User: The target is a restriction system protein with an Mrr-like N-terminal domain, from Pseudomonadota.

Target sequence: MSVTRSDLTPWILTALNDLGGEAKIVTIAKHIWDKHENDLRSAGDLFYTWQYDMRWAAMKLRQSGKLAASDDTERGRWAIKK

Starting binder: QSIKEEIREAYGRMLDLLDEGKFEELREYAKTNPLLRALIKKNRAEVRQLFAEQGVDFAEFFE

This is the structural model for those sequences.
Amino acid sequence: MSVTRSDLTPWILTALNDLGGEAKIVTIAKHIWDKHENDLRSAGDLFYTWQYDMRWAAMKLRQSGKLAASDDTERGRWAIKK
Amino acid sequence: QSIKEEIREAYGRMLDLLDEGKFEELREYAKTNPLLRALIKKNRAEVRQLFAEQGVDFAEFFE
Repeated sequence: MSVTRSDLTPWILTALNDLGGEAKIVTIAKHIWDKHENDLRSAGDLFYTWQYDMRWAAMKLRQSGKLAASDDTERGRWAIKK
Repeated sequence: QSIKEEIREAYGRMLDLLDEGKFEELREYAKTNPLLRALIKKNRAEVRQLFAEQGVDFAEFFE
């Protein structure tokens, strides 16, 4: 099955849950890579763009209320909204 | 050194600078990297939103 940019949304949420609900963006990206490397390597263009795509997904998650707003976290960190 | 690898590197550096709040360095990087400028133009609607969410005025950024 092909992996697309929309798969980054659940992967971000899973990573944050595994990391205690809040983490640095670089730590979240490493968690996604450590867990999904084979999927990403097989994903065509997403292999080259997924770090951009994860920031886009996180912005959408903030807009939908799933992640804390940018003003509510320290720079460079994402958090599940309580 | 494929074009796709260059895209990954350009986005990677843009995102690192944006994430760290290094907006003057980001402006300079965009000024000196034609591939990044082309990527931003191609994906203008999304990049504008990402910059705006971080408090970066997209229009003034690329004057």

Every structure and effect here comes from comparing computed models of the interface, not from measurement.

Evaluate how Y11T/N43G/E53G affects this binder.

Model: The binder's Y11 rests against target Y52, which N43 only grazes, while E53 lies on target M59 and forms a salt bridge with R62. This design probably underperforms the parent sequence by a wide margin. No reliable bound structure emerges. Removing a ring and a charge pair could explain that, as could two helix-loosening glycines.

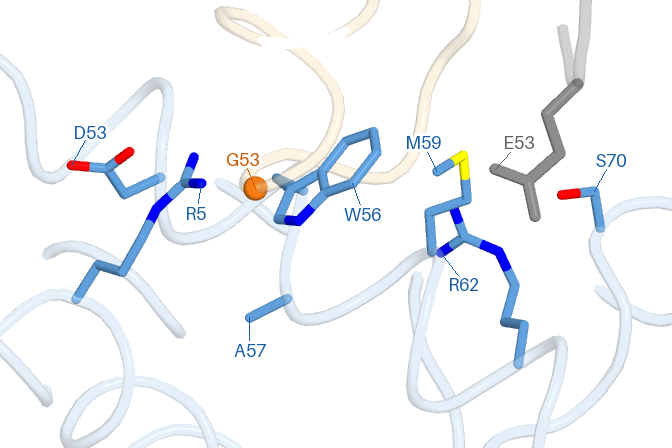
E53G laid onto the parent's pose, with the old side chain gray, the new residue orange and target residues including M59 and R62 blue. The close-ups each come from a single predicted structure, whose polar contacts are dashed; the description keeps to bonds found in a majority of the models.

User: I only have budget for designs predicted to improve binding. Does E5I/D19E qualify?

Model: In the binder's first helix, E5 contacts target Y48 and D19 pairs with target R55. It doesn't qualify; predicted binding goes down. E19 keeps the salt bridge and lies against target I25 and R55, but I5 hardly reaches Y48. Binder L15 also loses target Q51, and binder L50 loses W56, suggesting a poorer overall fit.

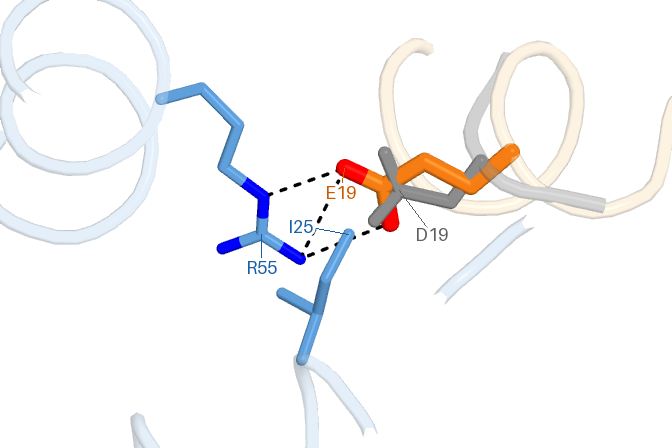
D19E beside target I25 and R55.

User: Does modelled binding get worse or better with R8N/G21F/Q54K?

Model: Binder R8 leans on target Y48, loop residue G21 skims target R75, and Q54 skims S70 and R75. Much worse, most likely. The binder has no dependable placement. Asparagine may be too short to cover Y48, or the loop may need glycine's flexibility.

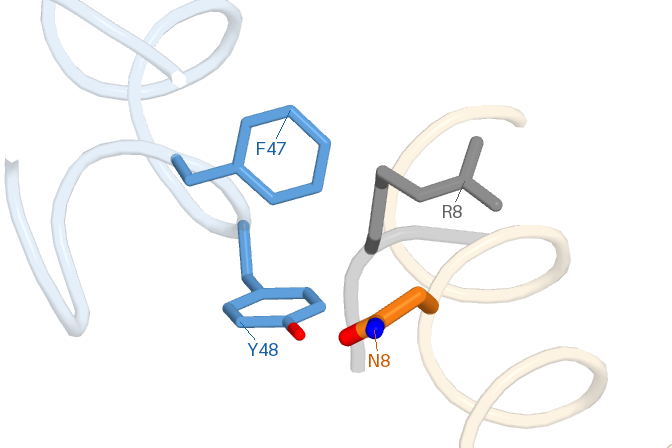
R8N overlaid on the parent's pose, near target F47 and Y48.

User: How does L15F/Q49Y compare with the parent sequence?

Model: Binder L15 nestles among target Q51, Y52 and R55, and Q49, in the third helix, covers target W56 and M59. The design is predicted to fall far short. F15 keeps the same partners and binder E46 gains packing against Y52, but Y49 loses W56 and binder L50 loses M59. The bulkier rings may keep the helices from seating closely.

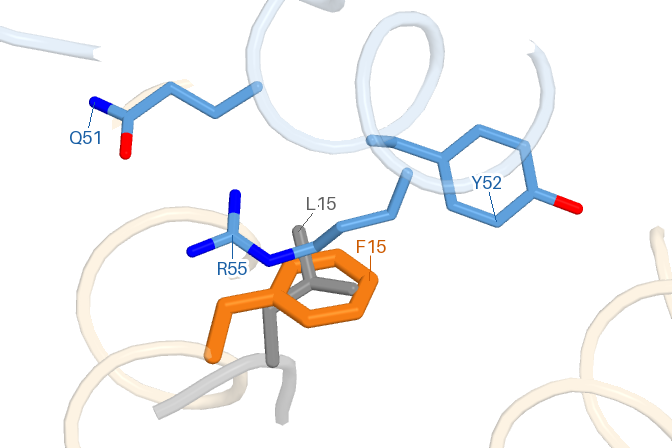
L15F among target Q51, Y52 and R55.

User: Would D19N/E20K/E53L earn a place on a budget reserved for predicted gains?

Model: Binder D19 pairs with target R55, E20 brushes R75, and E53 meets M59 and R62. It wouldn't; expected binding drops sharply. No convincing complex forms in the model. Removing three acids and adding a lysine probably suits this arginine-rich surface poorly.

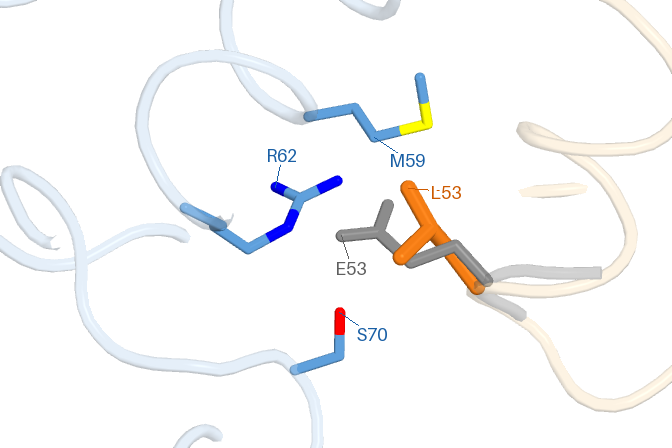
E53L placed on the parent's pose, near target M59, R62 and S70.

User: Can you tell me whether E5Q/E20W/V47M helps or hurts predicted binding?

Model: Binder E5 sits against target Y48, E20 is at the fringe near R75, and V47 touches Y52. It most likely hurts a great deal. The bound arrangement is too uncertain to read contacts from. Methionine might crowd Y52, though a large, exposed tryptophan could also be responsible.

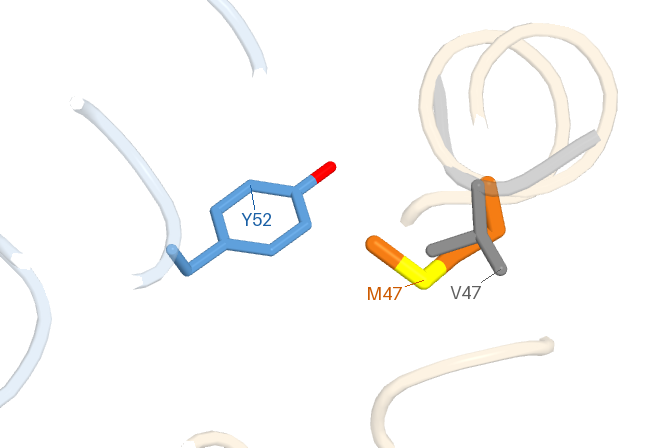
V47M superimposed on the parent's pose, beside target Y52.

User: Evaluate K4R/R8G/E53L against the parent sequence.

Model: Binder K4 forms a salt bridge with target D45 and joins R8 against target Y48, while E53 engages M59 and R62. The design probably does far worse, and it has no trustworthy pose. Plausibly, glycine strips packing from the first helix while leucine removes a charge partner for R62.

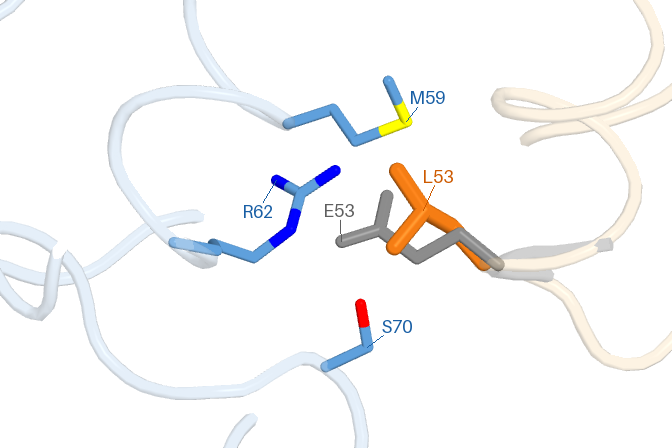
E53L on the parent's pose, with target M59, R62 and S70.

User: If I only pay for gains in predicted binding, does E46Y/V47L qualify?

Model: Binder E46 makes a salt bridge to target R5, hydrogen bonds to Y52 and lies against W56; its neighbour V47 also contacts Y52. It doesn't; computed binding falls steeply. The prediction settles on no clear pose. Tyrosine cannot replace the carboxylate's charge, and both larger side chains may crowd Y52.

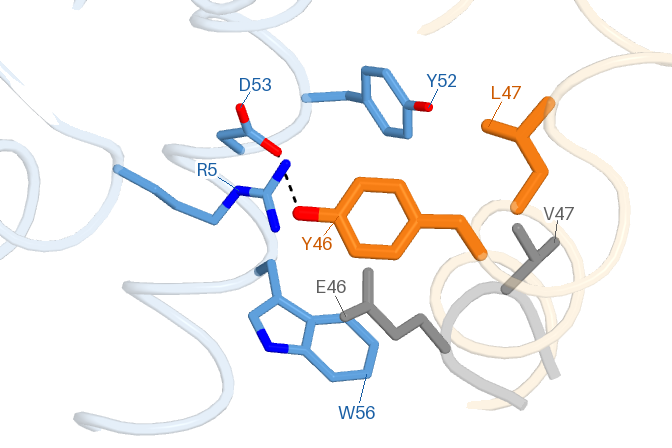
E46Y/V47L with target R5, Y52 and W56.

User: Is expected binding better or worse with E46T/Q49Y?

Model: Binder E46 links target R5, Y52 and W56, and Q49 rests on W56 and M59. Far worse, most likely, with no credible placement. Threonine is neutral and probably too short to reach R5. Q49Y also appears in an earlier poor design, so either mutation could contribute.

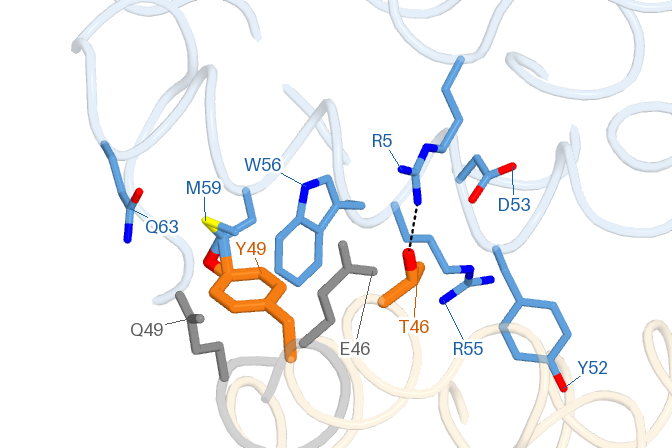
E46T/Q49Y near target R5, Y52, W56 and M59.

User: Assess K4Q/E20D/E53L relative to the parent sequence.

Model: Binder K4 contacts target D45 and Y48, E20 just reaches R75, and E53 contacts M59 and R62. The design is expected to trail badly, and its position on the target is unresolved. Neither Q4 nor L53 can form the old salt bridges. Every design with E53L so far fares poorly, which casts suspicion on it without isolating it.

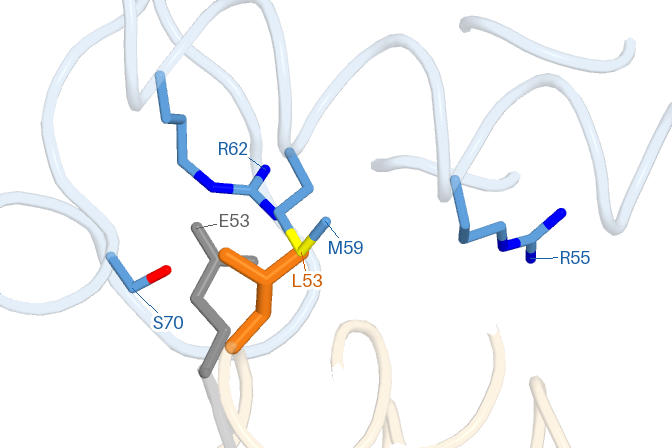
E53L mapped onto the parent's pose, near target R55, M59 and R62.

User: Does Y11I/L50Q make the cut if computed binding has to go up?

Model: Binder Y11 lies against target Y52, and L50 sits amid Y52, R55, W56 and M59. It doesn't; predicted binding is much weaker. No reliable complex appears. A polar amide is probably costly in that largely hydrophobic hollow, and isoleucine offers Y52 less surface than a ring does.

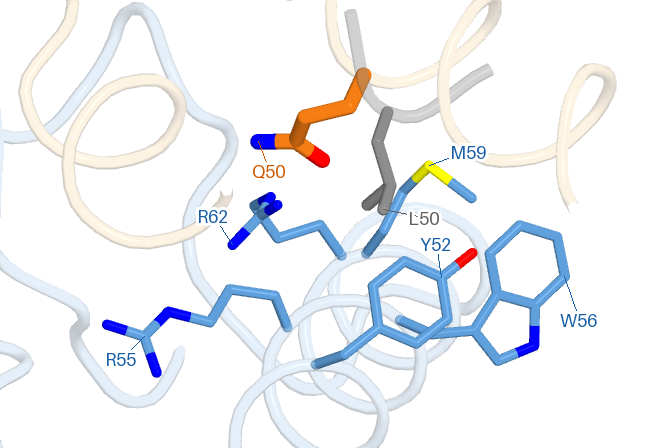
L50Q laid onto the parent's pose, among target Y52, R55, W56 and M59.

User: Which way does predicted binding move with K4G/G12V?

Model: Binder K4 pairs with target D45 and leans on Y48, while G12, also in the first helix, makes no consistent contact. It most likely gets better. G4 gives up the salt bridge and only grazes Y48, but V12 now packs against target Q51, which binder L15 releases. Binder D16 also gains a salt bridge to target R55. Valine may fill a gap and steady the helix, though the two mutations are not tested separately. K4G/G12V becomes the parent sequence.

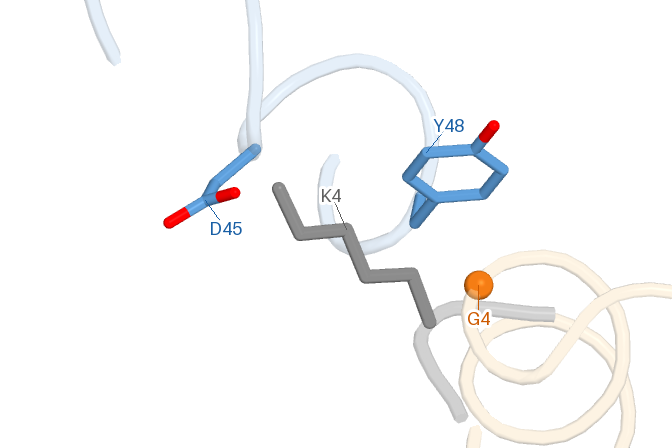
K4G beside target D45 and Y48.

User: Evaluate how L15F/L50I affects this new parent sequence.

Model: Both binder leucines touch target Y52 and R55, and L50 also reaches W56 and M59. The design probably underperforms by a long way, with no well-defined pose. Both replacements remain hydrophobic, so shape seems to matter: phenylalanine is larger, and isoleucine branches closer to the backbone.

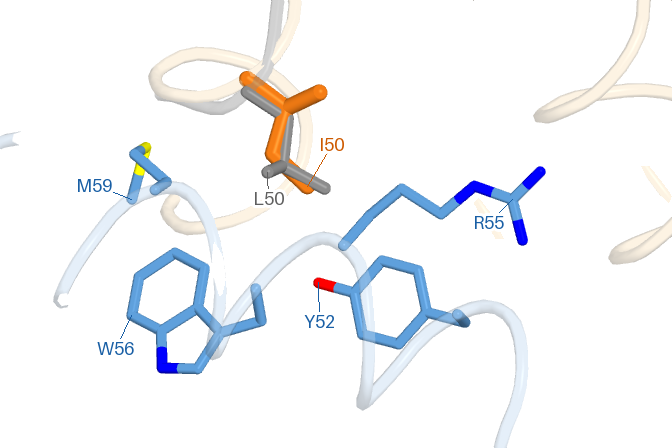
L50I overlaid on the parent's pose, with target Y52, R55, W56 and M59.

User: My budget still covers only predicted improvements. Does R8Y/Q54E qualify?

Model: Binder R8 rests on target Y48, and in this parent sequence Q54 hydrogen bonds to target R75. It doesn't; modelled binding goes down sharply. The new contacts look attractive, since Y8 meets target Y48, W50 and Q51 and hydrogen bonds to Q51, while E54 pairs with target R62 and R75. However, binder E53 loses its bridge to R62. The adjacent acids may compete, but the contacts don't fully explain so large a drop.

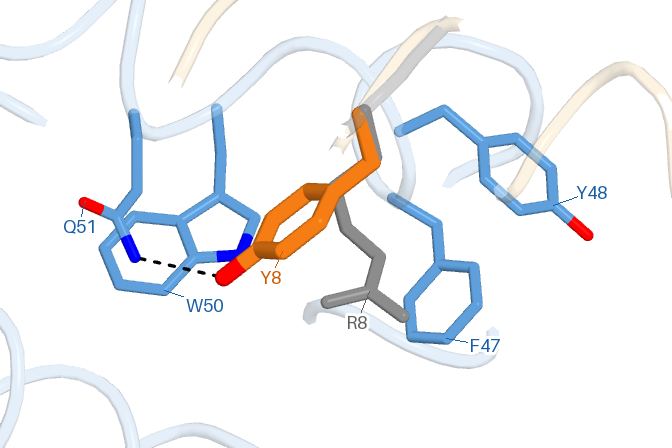
R8Y with target F47, Y48, W50 and Q51.

User: Does computed binding get worse or better with R8Y/P34E/F61L?

Model: Binder R8 contacts target Y48, whereas P34 in the third helix and F61 in a loop have no lasting contact with the target. Better, most likely. Y8 lies against Y48 and Q51 and hydrogen bonds to Q51, and E34 and L61 stay off the interface. Binder L15 regains Q51, while L50 loses target W56 and Q54 loses its bond to R75.

Tyrosine plausibly helps by offering both a ring and a hydroxyl, which would point to Q54E as the previous design's problem. The other two mutations could instead be helping through the binder's fold. All three are carried into the parent sequence.

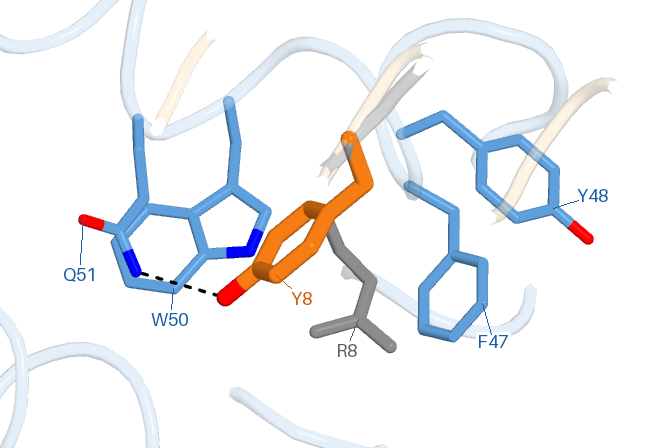
R8Y alongside target F47, Y48, W50 and Q51.

User: How does L15F/E53M compare with the updated parent sequence?

Model: Binder L15 fits against target Q51, Y52 and R55, and E53 against M59 and R62. It is predicted to perform far worse, and no dependable bound structure results. Methionine could preserve packing on M59 but cannot pair with R62, and phenylalanine may again be too bulky.

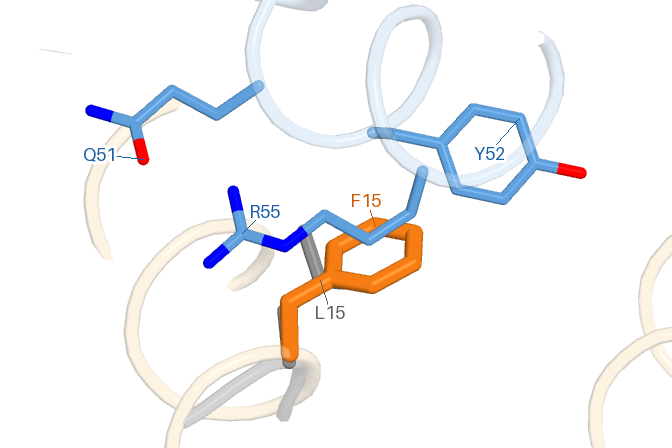
L15F placed on the parent's pose, beside target Q51, Y52 and R55.

User: Is L15E/E46M worth funding if predicted binding has to improve?

Model: Binder L15 covers target Q51, Y52 and R55, while E46 engages R5, Y52 and W56. It isn't; expected binding falls a long way. The model cannot place the binder with confidence. The likely costs are a charge where nonpolar packing was, and the loss of a salt bridge and hydrogen bond at position 46.

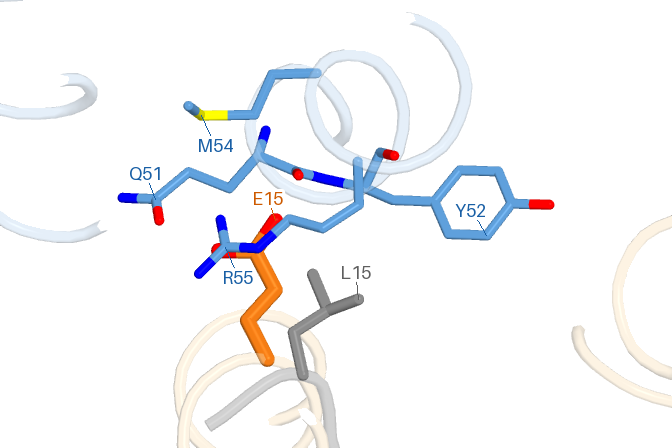
L15E superimposed on the parent's pose, near target Q51, Y52 and R55.

User: Can you tell me whether L15F/Q54E strengthens or weakens modelled binding?

Model: Binder L15 contacts target Q51, Y52 and R55, and Q54 now only brushes target R62, S70 and R75. It most likely weakens it greatly, leaving no clear pose. Both mutations appear only in poorly performing designs, so crowding at 15 and an extra acid beside binder E53 both remain possible causes.

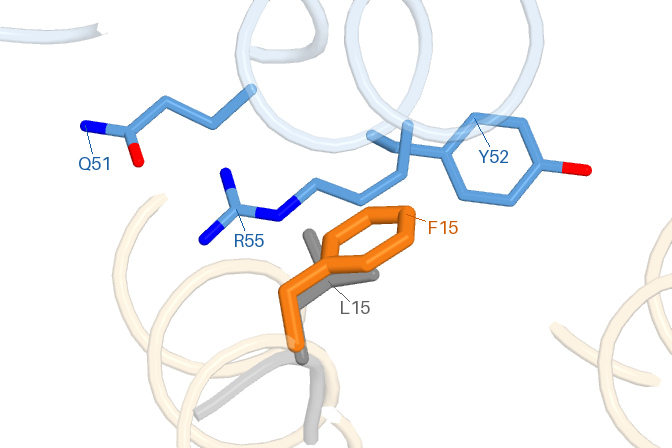
L15F on the parent's pose, with target Q51, Y52 and R55.

User: Which design comes out best, and what does this target want from a binder?

Model: The best carries K4G/R8Y/G12V/P34E/F61L. It is predicted to bind better than the starting binder, with a confidently modelled interface.

Final sequence: QSIGEEIYEAYVRMLDLLDEGKFEELREYAKTNELLRALIKKNRAEVRQLFAEQGVDFAELFE

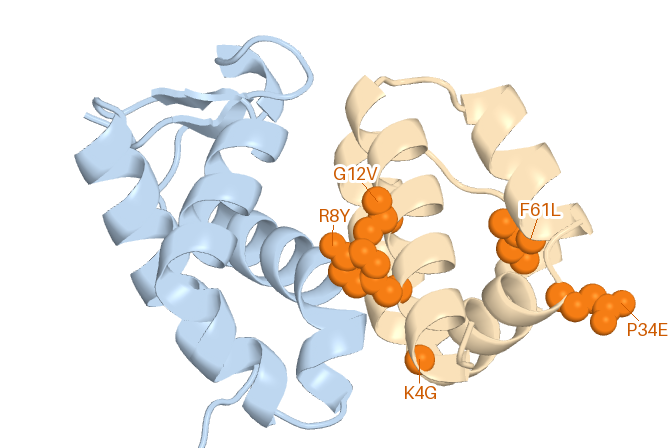
The whole final complex, with the target pale blue, the binder pale orange and side chains that differ from the start as orange spheres.

The predictions favor two binder helices that cover the target's Y48, Q51, Y52, W56 and M59 with closely fitting side chains. Leucines at binder positions 15 and 50 form the centre, with Y11 and V47 against target Y52 and Q49 over W56 and M59. Tyrosine at 8 and valine at 12 extend the packing around target Q51, although each arrives with other mutations.

Around that centre, they favor acids facing the target's arginines: binder D16 and D19 for R55, E46 for R5, and E53 for R62. Binder N43 and E46 add hydrogen bonds to target Y52, while the salt bridge from binder position 4 appears dispensable.

They disfavor designs that put phenylalanine or a charge at 15, put glutamine or isoleucine at 50, remove the acid at 46 or 53, or introduce tyrosine at 49 or glutamate at 54. Because every design combines mutations, these preferences are inferences about individual positions.